Side-chain variants of a nanobody against a Streptomyces winged helix-turn-helix regulator

This site on a Streptomyces winged helix-turn-helix transcriptional regulator poses a problem of mixed chemistry. Its helices display arginines and glutamates side by side, while the neighbouring strands flank a short loop bearing a tryptophan. A binder has to accommodate both signs of charge and a large aromatic ring on one surface.

Target sequence: MPERCPDPHTPRAPYMRVLDALTADIRAGKFAQGERIPSEAELCERHKVARETARRAVRVLRERGLVVTEWGKGTFVAGPAERGEDEHQDE

Starting nanobody, a VHH of 126 residues: EVQLVESGGGLVQPGGSLRLSCAASGRTSDIDDMAWYRQAPGKGRELVAGITYDGLTKYADSVKGRFTISRDNAKNTLYLQMNSLRPEDTAVYYCVALRFEVGGRSPSDPVISDYWGQGTLVTVSS

Here is the predicted structure of the unmutated complex.
């Protein structure tokens, strides 16, 4: 019985739901540049996911340059310059 | 509740190496980020190195290039490889684990809910 294949039409992986929600919030400006995003514990509560799921979503945000993580302080929204959008505006 | 037990301390000559270990037991699912702090005689506790659950590291300037922090999440064990030891590295070294429920908030103000080991003495002397 444990060998039964999952339904191929199952919803998106849980980490992608968290990732997509956070990405949308960042792009909509709900978090200002340099503002801390919700903690992993808070993400777990809001999205009803395991901590490893929340961690994976945040890791992908970091890999995409949308956030930066400072050990012991949290994870913060990267500026438009870090995302390459107006990297030359200070000419 | 989590117990942290350090090991690997001792007396070593300048230029020598030591590897510290910290074994976590109990409710280890509570553990998030981890760190090594040290306290030299007559001084306050200072951060030596920190590591997030995903492996991102931070080092005090005084130990960069000489110390390496690492962790094994499956074994709930934290390590500190200390190379090129100097007399000023003499201290009691403490293992610290941040509680996940605090959301990985700053260890610069370790709160009562964080977990601390009892410490292991490192003495660097000829």
């Amino acid at each position: 019985m444990p060998e039964r294949c999952p339904d191929p039409h199952t919803p998106r992986a849980p980490y992608m739901r968290v990732l997509d929600a956070l990405t949308a919030d960042i792009r909509a400006g709900k978090f200002a540049q340099g503002e801390r995003i919700p903690s992993e514990a808070e993400l777990c509560e809001r999205h009803k996911v395991a901590r490893e799921t929340a961690r994976r979503a945040v890791r992908v945000l970091r890999e995409r340059g949308l956030v930066v993580t400072e050990w012991g302080k949290g994870t913060f929204v990267a500026g438009p310059a870090e995302r390459g959008e107006d990297e030359h505006q200070d000419e | 509740e989590v117990q942290l037990v350090e090991s690997g301390g001792g007396l070593v000559q300048p230029g020598g190496s030591l590897r510290l270990s910290c074994a976590a037991s109990g409710r280890t699912s509570d553990i998030d980020d981890m760190a090594w702090y040290r306290q030299a005689p007559g001084k306050g506790r200072e951060l030596v190195a920190g590591i997030t659950y995903d492996g991102l590291t931070k080092y005090a300037d005084s130990v960069k290039g000489r110390f390496t922090i690492s962790r094994d999440n499956a074994k709930n064990t934290l390590y500190l490889q200390m190379n090129s030891l100097r007399p000023e590295d003499t201290a009691v070294y403490y293992c610290v684990a941040l509680r996940f429920e605090v959301g990985g908030r700053s260890p610069s103000d370790p709160v009562i809910s964080d977990y601390w080991g009892q410490g292991t003495l490192v003495t660097v002397s000829s």

Nothing here has been assayed; every structure and every effect on binding is a model's prediction. Residues are numbered sequentially along each chain, without an antibody numbering scheme. Each step makes one mutation in the parent sequence, meaning the best design up to that point.

Step 1. G50V puts a branched side chain on a CDR2 glycine that only grazes the target's W71. Set against the parent sequence, the variant is predicted to bind more weakly, and it is dropped. Its placement on the target is too uncertain to show contacts, but a reasonable inference is that valine takes up room the tryptophan needs.

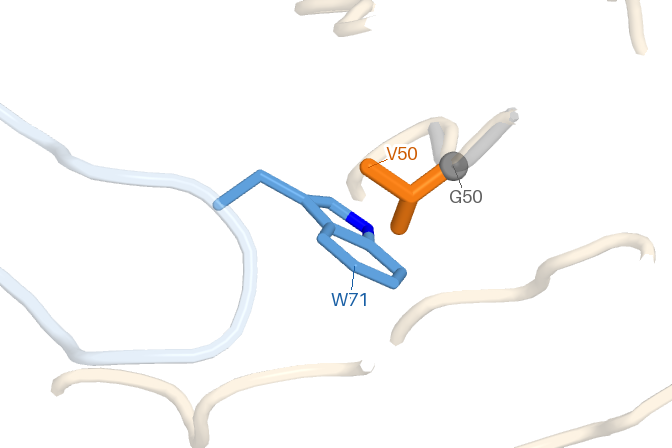
G50V beside target W71, with the variant laid onto the parent's pose, the old residue in gray, the new one in orange and the target in blue. Dashes in these pictures mark polar contacts in a single prediction; the description keeps to bonds found in a majority of the models.

Step 2. G50W replaces the same glycine, at the edge of target W71, with a tryptophan. With G50W in place, predicted binding is weaker than for the parent sequence, so glycine stays. Again no reliable complex emerges. Aromatic rings can stack, but there is probably no space here for a second indole.

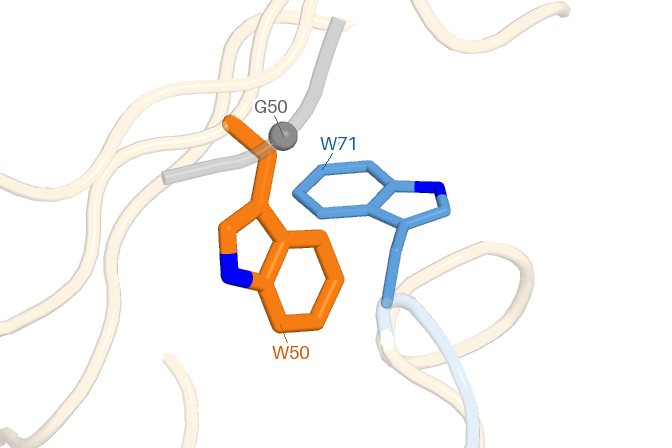
G50W and the target's W71.

Step 3. F100H changes a CDR3 phenylalanine that lies against target E40, A41, C44 and R51 into a smaller, more polar ring. In the model, the variant appears to match the parent sequence, which is retained. The histidine holds no lasting contact, but binder P107 gains a backbone hydrogen bond to target K73 and rests against target F76. These gains elsewhere in the loop may offset the loss.

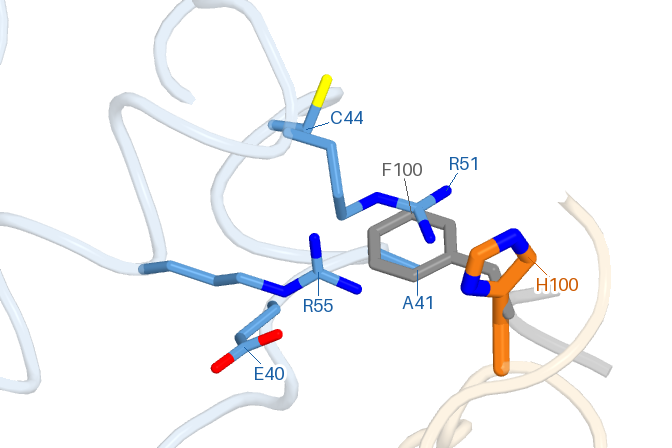
F100H with target E40, A41, C44, R51 and R55.

Step 4. D33Q lengthens and neutralizes a CDR1 aspartate that sits against target W71. With D33Q, the nanobody is predicted to bind less tightly, and the aspartate is kept. The variant cannot be placed with confidence, so I can only suggest that the longer amide fits poorly beside the tryptophan loop, or that the charge matters.

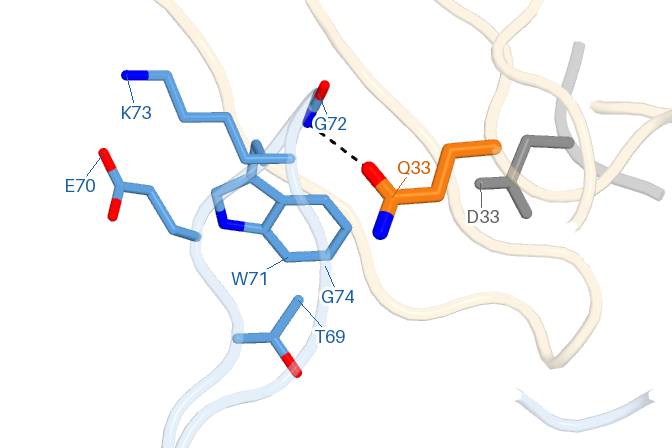
D33Q alongside the target segment from T69 to G74.

Step 5. P110Q exchanges a CDR3 proline, which has no persistent contact with the target, for glutamine. On this prediction, P110Q would make binding stronger, and it joins the parent sequence. The glutamine makes no stable contact at this stage either, so the contacts do not explain the gain. Releasing proline's backbone constraint may let the loop settle better.

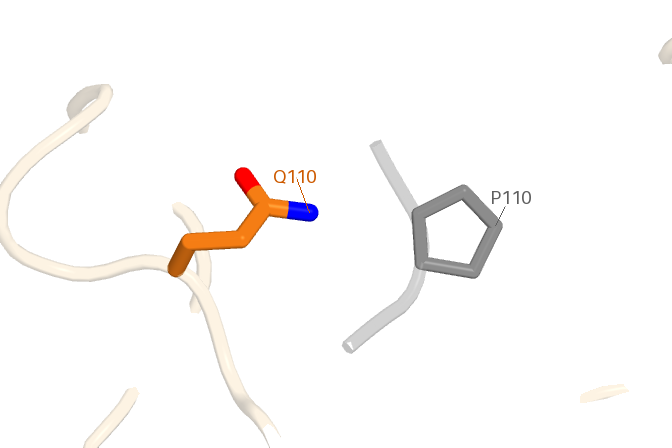
P110Q, with the previous binder laid onto the new pose and no target residue near enough to draw.

Step 6. D33F offers target W71 an aromatic neighbour in place of the CDR1 aspartate that touches it. Compared with the parent sequence, the variant has weaker computed binding and is set aside. No dependable pose is found. Glutamine and phenylalanine are both larger than aspartate and both neutral, so size, charge or both could be responsible.

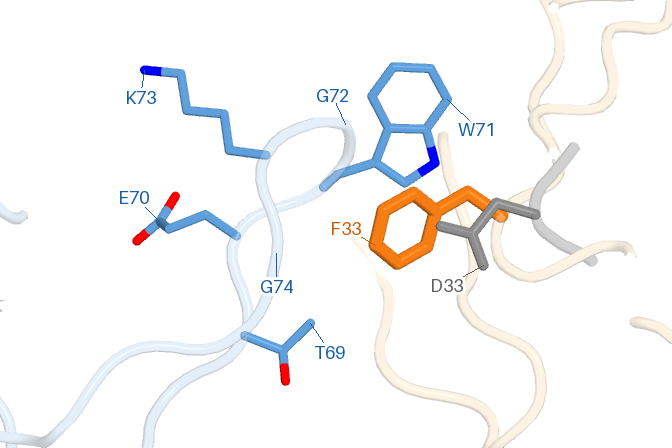
D33F with target residues T69 to G74, including W71.

Step 7. G104Q adds a polar side chain to a CDR3 glycine that has no regular partner on the target. With G104Q in place, modelled binding is about the same as for the parent sequence, and the mutation is not carried forward. The glutamine does reach target E42, but contact between flexible polar groups may barely repay the cost of ordering and desolvating them.

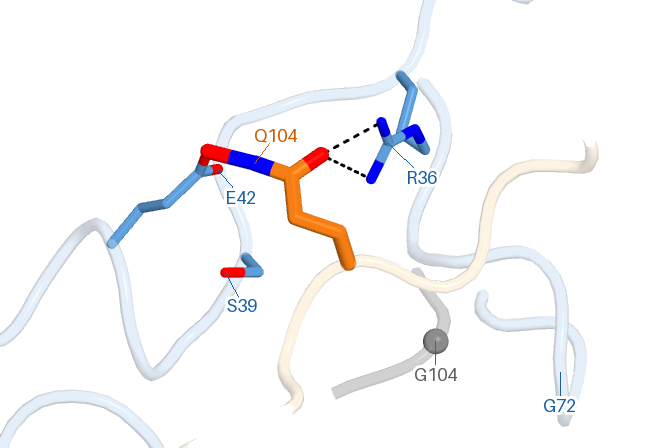
G104Q with target R36, S39, E42 and G72.

Step 8. D114S removes a negative charge near the end of CDR3, where the aspartate does not consistently touch the target. The variant is predicted to outbind the parent sequence and replaces it. Serine also stays off the target, so any explanation is indirect, perhaps a change in loop conformation or in overall charge.

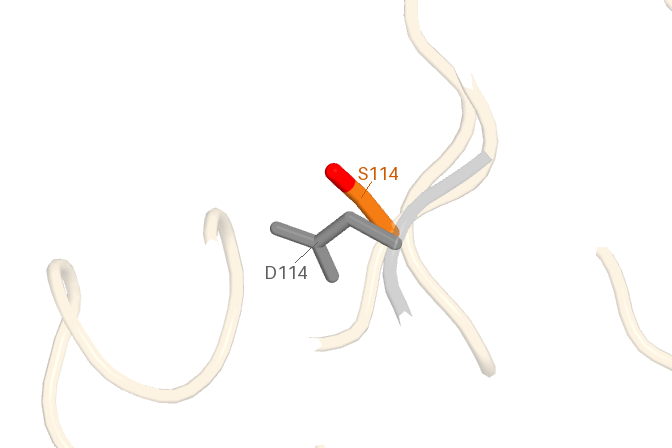
D114S, with the previous binder superimposed on the new pose and no target residue within drawing range.

Step 9. L56I swaps a CDR2 leucine, packed against target R62 and T69, for its isomer. With L56I, the nanobody appears in the model to bind more tightly, and the mutation is kept. Isoleucine has the same partners, while binder F100 gains contact with target K73. The more constrained, β-branched side chain may fit better against the nonpolar portions of the arginine and threonine.

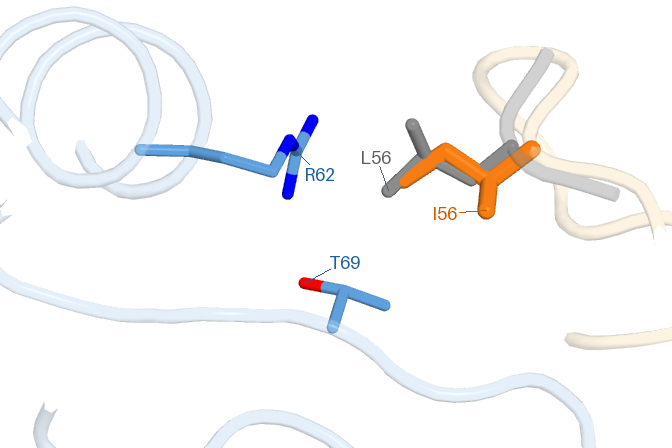
L56I with target R62 and T69.

Step 10. S108Y puts a large phenolic ring on a CDR3 serine that brushes target R36. On this prediction, S108Y would weaken binding, so serine remains. The tyrosine lies against target G72, and the nanobody shifts. Binder K58 gains a salt bridge to target E70, and binder F100 trades target G72 and K73 for A41 and R51. Binder D33 loses its hydrogen bond to the G72 backbone, which suggests that the ring disrupts a better arrangement around this target loop.

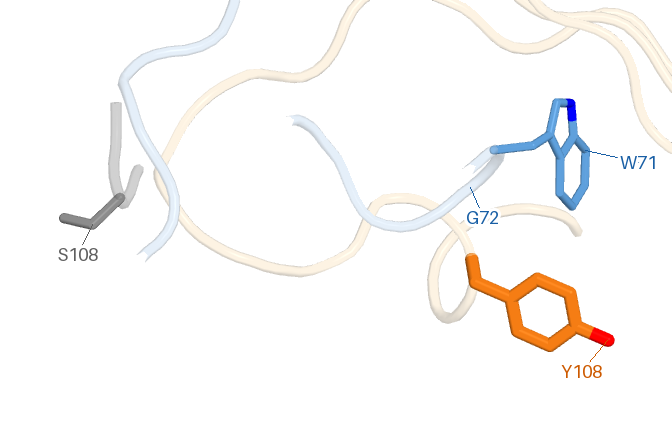
S108Y near target W71 and G72, with the previous binder laid onto the new pose.

Step 11. G50N introduces a small polar amide at the CDR2 glycine that lightly touches target W71. Against the parent sequence, the variant is predicted to bind far more weakly and is discarded. It yields no trustworthy pose. Aliphatic, aromatic and polar replacements all fare worse than glycine, which points to a lack of space or a backbone geometry that favors glycine.

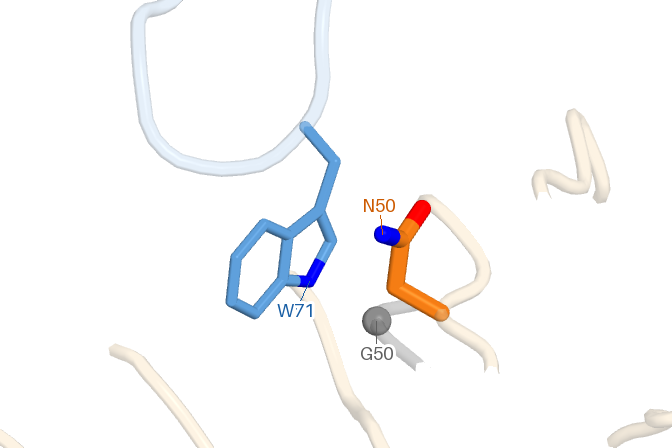
G50N next to target W71.

Step 12. K58W replaces a CDR2 lysine, which in the current parent lies along target W71, with an indole. With K58W in place, computed binding is weaker than for the parent sequence, and lysine stays. The new ring still touches W71, but the pose moves. Binder I51 gains a backbone hydrogen bond to W71, and binder F100 meets target E40 and A41. Meanwhile the binder loses its D32 salt bridge to target R51, its D33 hydrogen bond to target G72 and its Y37 contact with W71. The extra bulk probably forces this exchange.

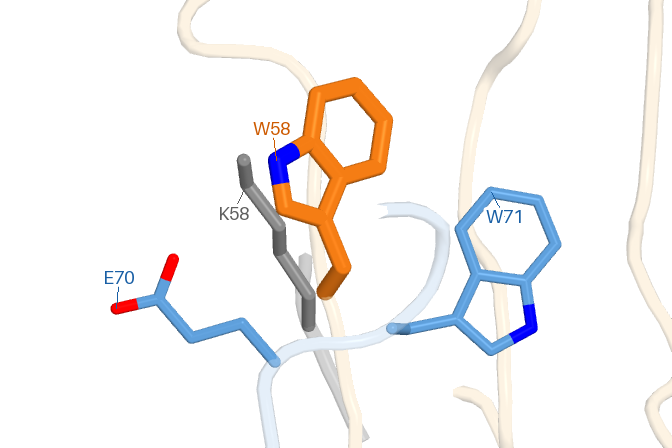
K58W with target E70 and W71.

Step 13. T52L substitutes a longer, wholly nonpolar side chain for a CDR2 threonine that abuts target W71. The variant is predicted to underperform the parent sequence by a wide margin and is not kept. With no convincing pose to inspect, my inference is that leucine crowds the tryptophan, although the lost hydroxyl could also matter.

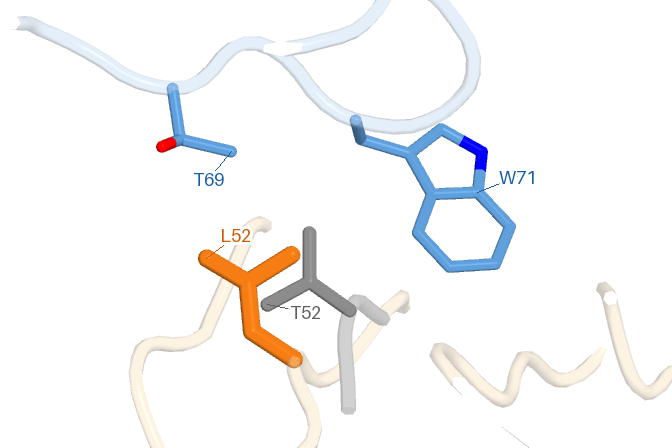
T52L with target T69 and W71.

Step 14. A35Y enlarges a CDR1 alanine whose methyl group meets target W71. With A35Y, the nanobody is expected to bind far less tightly, so alanine is retained. The model finds no assured placement for this variant. Most likely the tyrosine occupies the space that the target's own ring would fill.

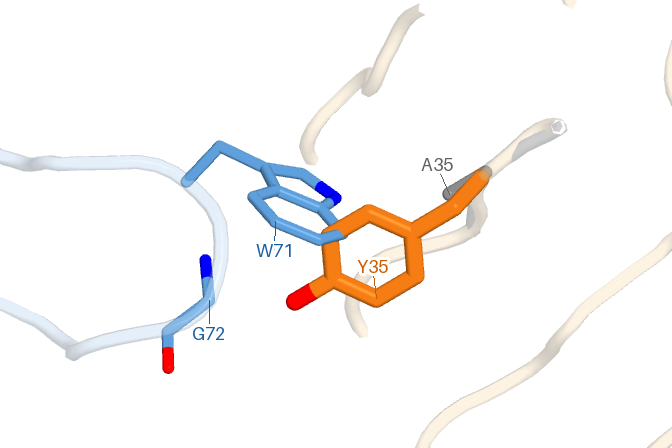
A35Y by target W71 and G72, with the variant laid onto the parent's pose.

Step 15. P107Y replaces a CDR3 proline that rests on target F31 and R36. On this prediction, P107Y would make binding much weaker, and the parent sequence stands. The tyrosine contacts target G72 and K73 instead, while binder F100 leaves those residues for target A41. Binder K58 pairs with target E70 but also approaches the like charge of K73. As with S108Y and K58W, binder D33 loses its bond to the G72 backbone, so a bulky ring again seems to disturb the hold on this loop.

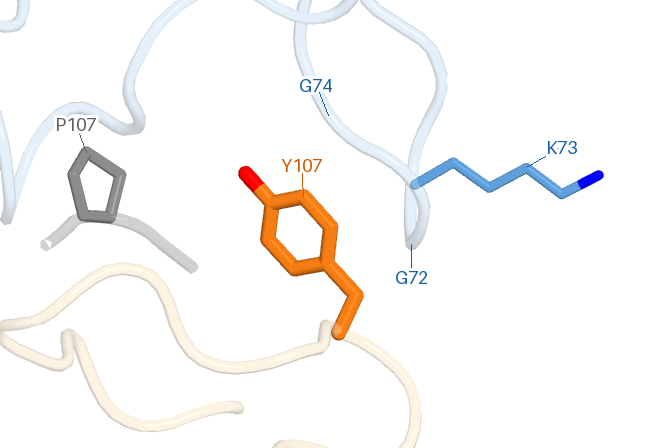
P107Y with target G72, K73 and G74, the previous binder overlaid on the new pose.

Step 16. R99I turns a CDR3 arginine with no sustained target contact into a compact hydrophobic residue. Relative to the parent sequence, the variant is predicted to bind more tightly, and the mutation is adopted. Isoleucine only skims target R51, but binder D30 gains a backbone hydrogen bond to that arginine. Removing a nearby positive charge may help R51 settle against CDR1.

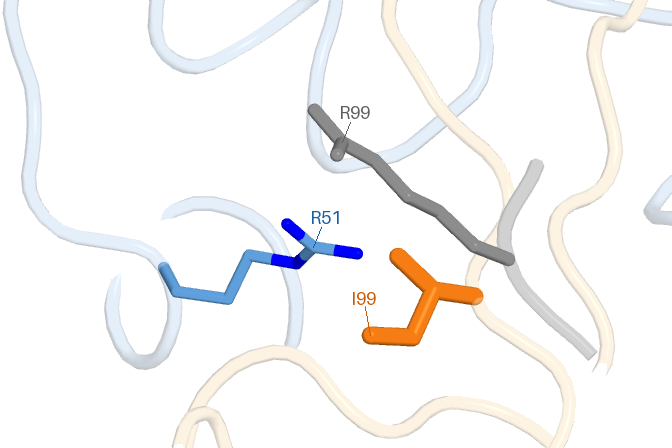
R99I with target R51.

The best design in the series carries P110Q, D114S, L56I and R99I. Its predicted binding is far better than that of the starting nanobody, and its interface is modelled with confidence.

Final sequence: EVQLVESGGGLVQPGGSLRLSCAASGRTSDIDDMAWYRQAPGKGRELVAGITYDGITKYADSVKGRFTISRDNAKNTLYLQMNSLRPEDTAVYYCVALIFEVGGRSPSDQVISSYWGQGTLVTVSS

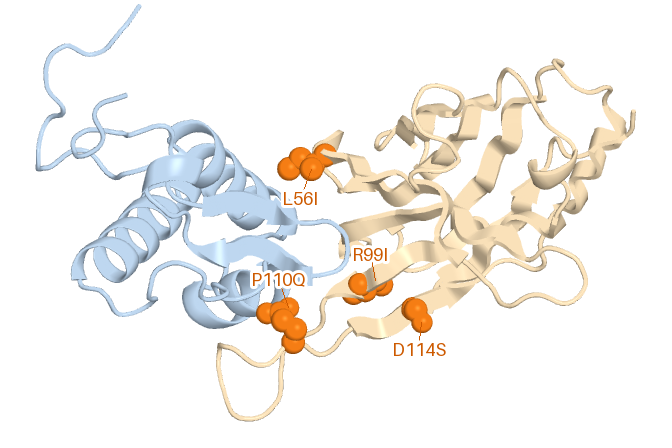
The whole final complex, with the target in pale blue, the nanobody in pale orange and the side chains that differ from the start as orange spheres.

Above all, the predictions favor a binder that leaves room for target W71. Binder D33, A35, Y37, L47, T52, K58 and L98 surround that residue, and the M34 backbone hydrogen-bonds to it. Glycine at binder position 50, alanine at 35, threonine at 52 and lysine at 58 are preferred to every larger replacement tried. So is aspartate at 33, which also bonds to the backbone of target G72.

Beside this pocket, the best model meets the target's arginines with carboxylates: binder D30 pairs with R51, D32 with R51 and R55, and D54 with R62, although no mutation tests these pairs. At binder position 56, isoleucine is favored over leucine against target R62 and T69.

In CDR3, the predictions favor uncharged residues, isoleucine at 99 and serine at 114, along with glutamine at 110, which touches target R36 in the final model. Histidine at 100 and glutamine at 104 are tolerated without benefit. The changes to avoid, on these predictions, are added bulk around the target's tryptophan and tyrosine at binder position 107 or 108, where new contacts come at the expense of the existing hold on the tryptophan loop.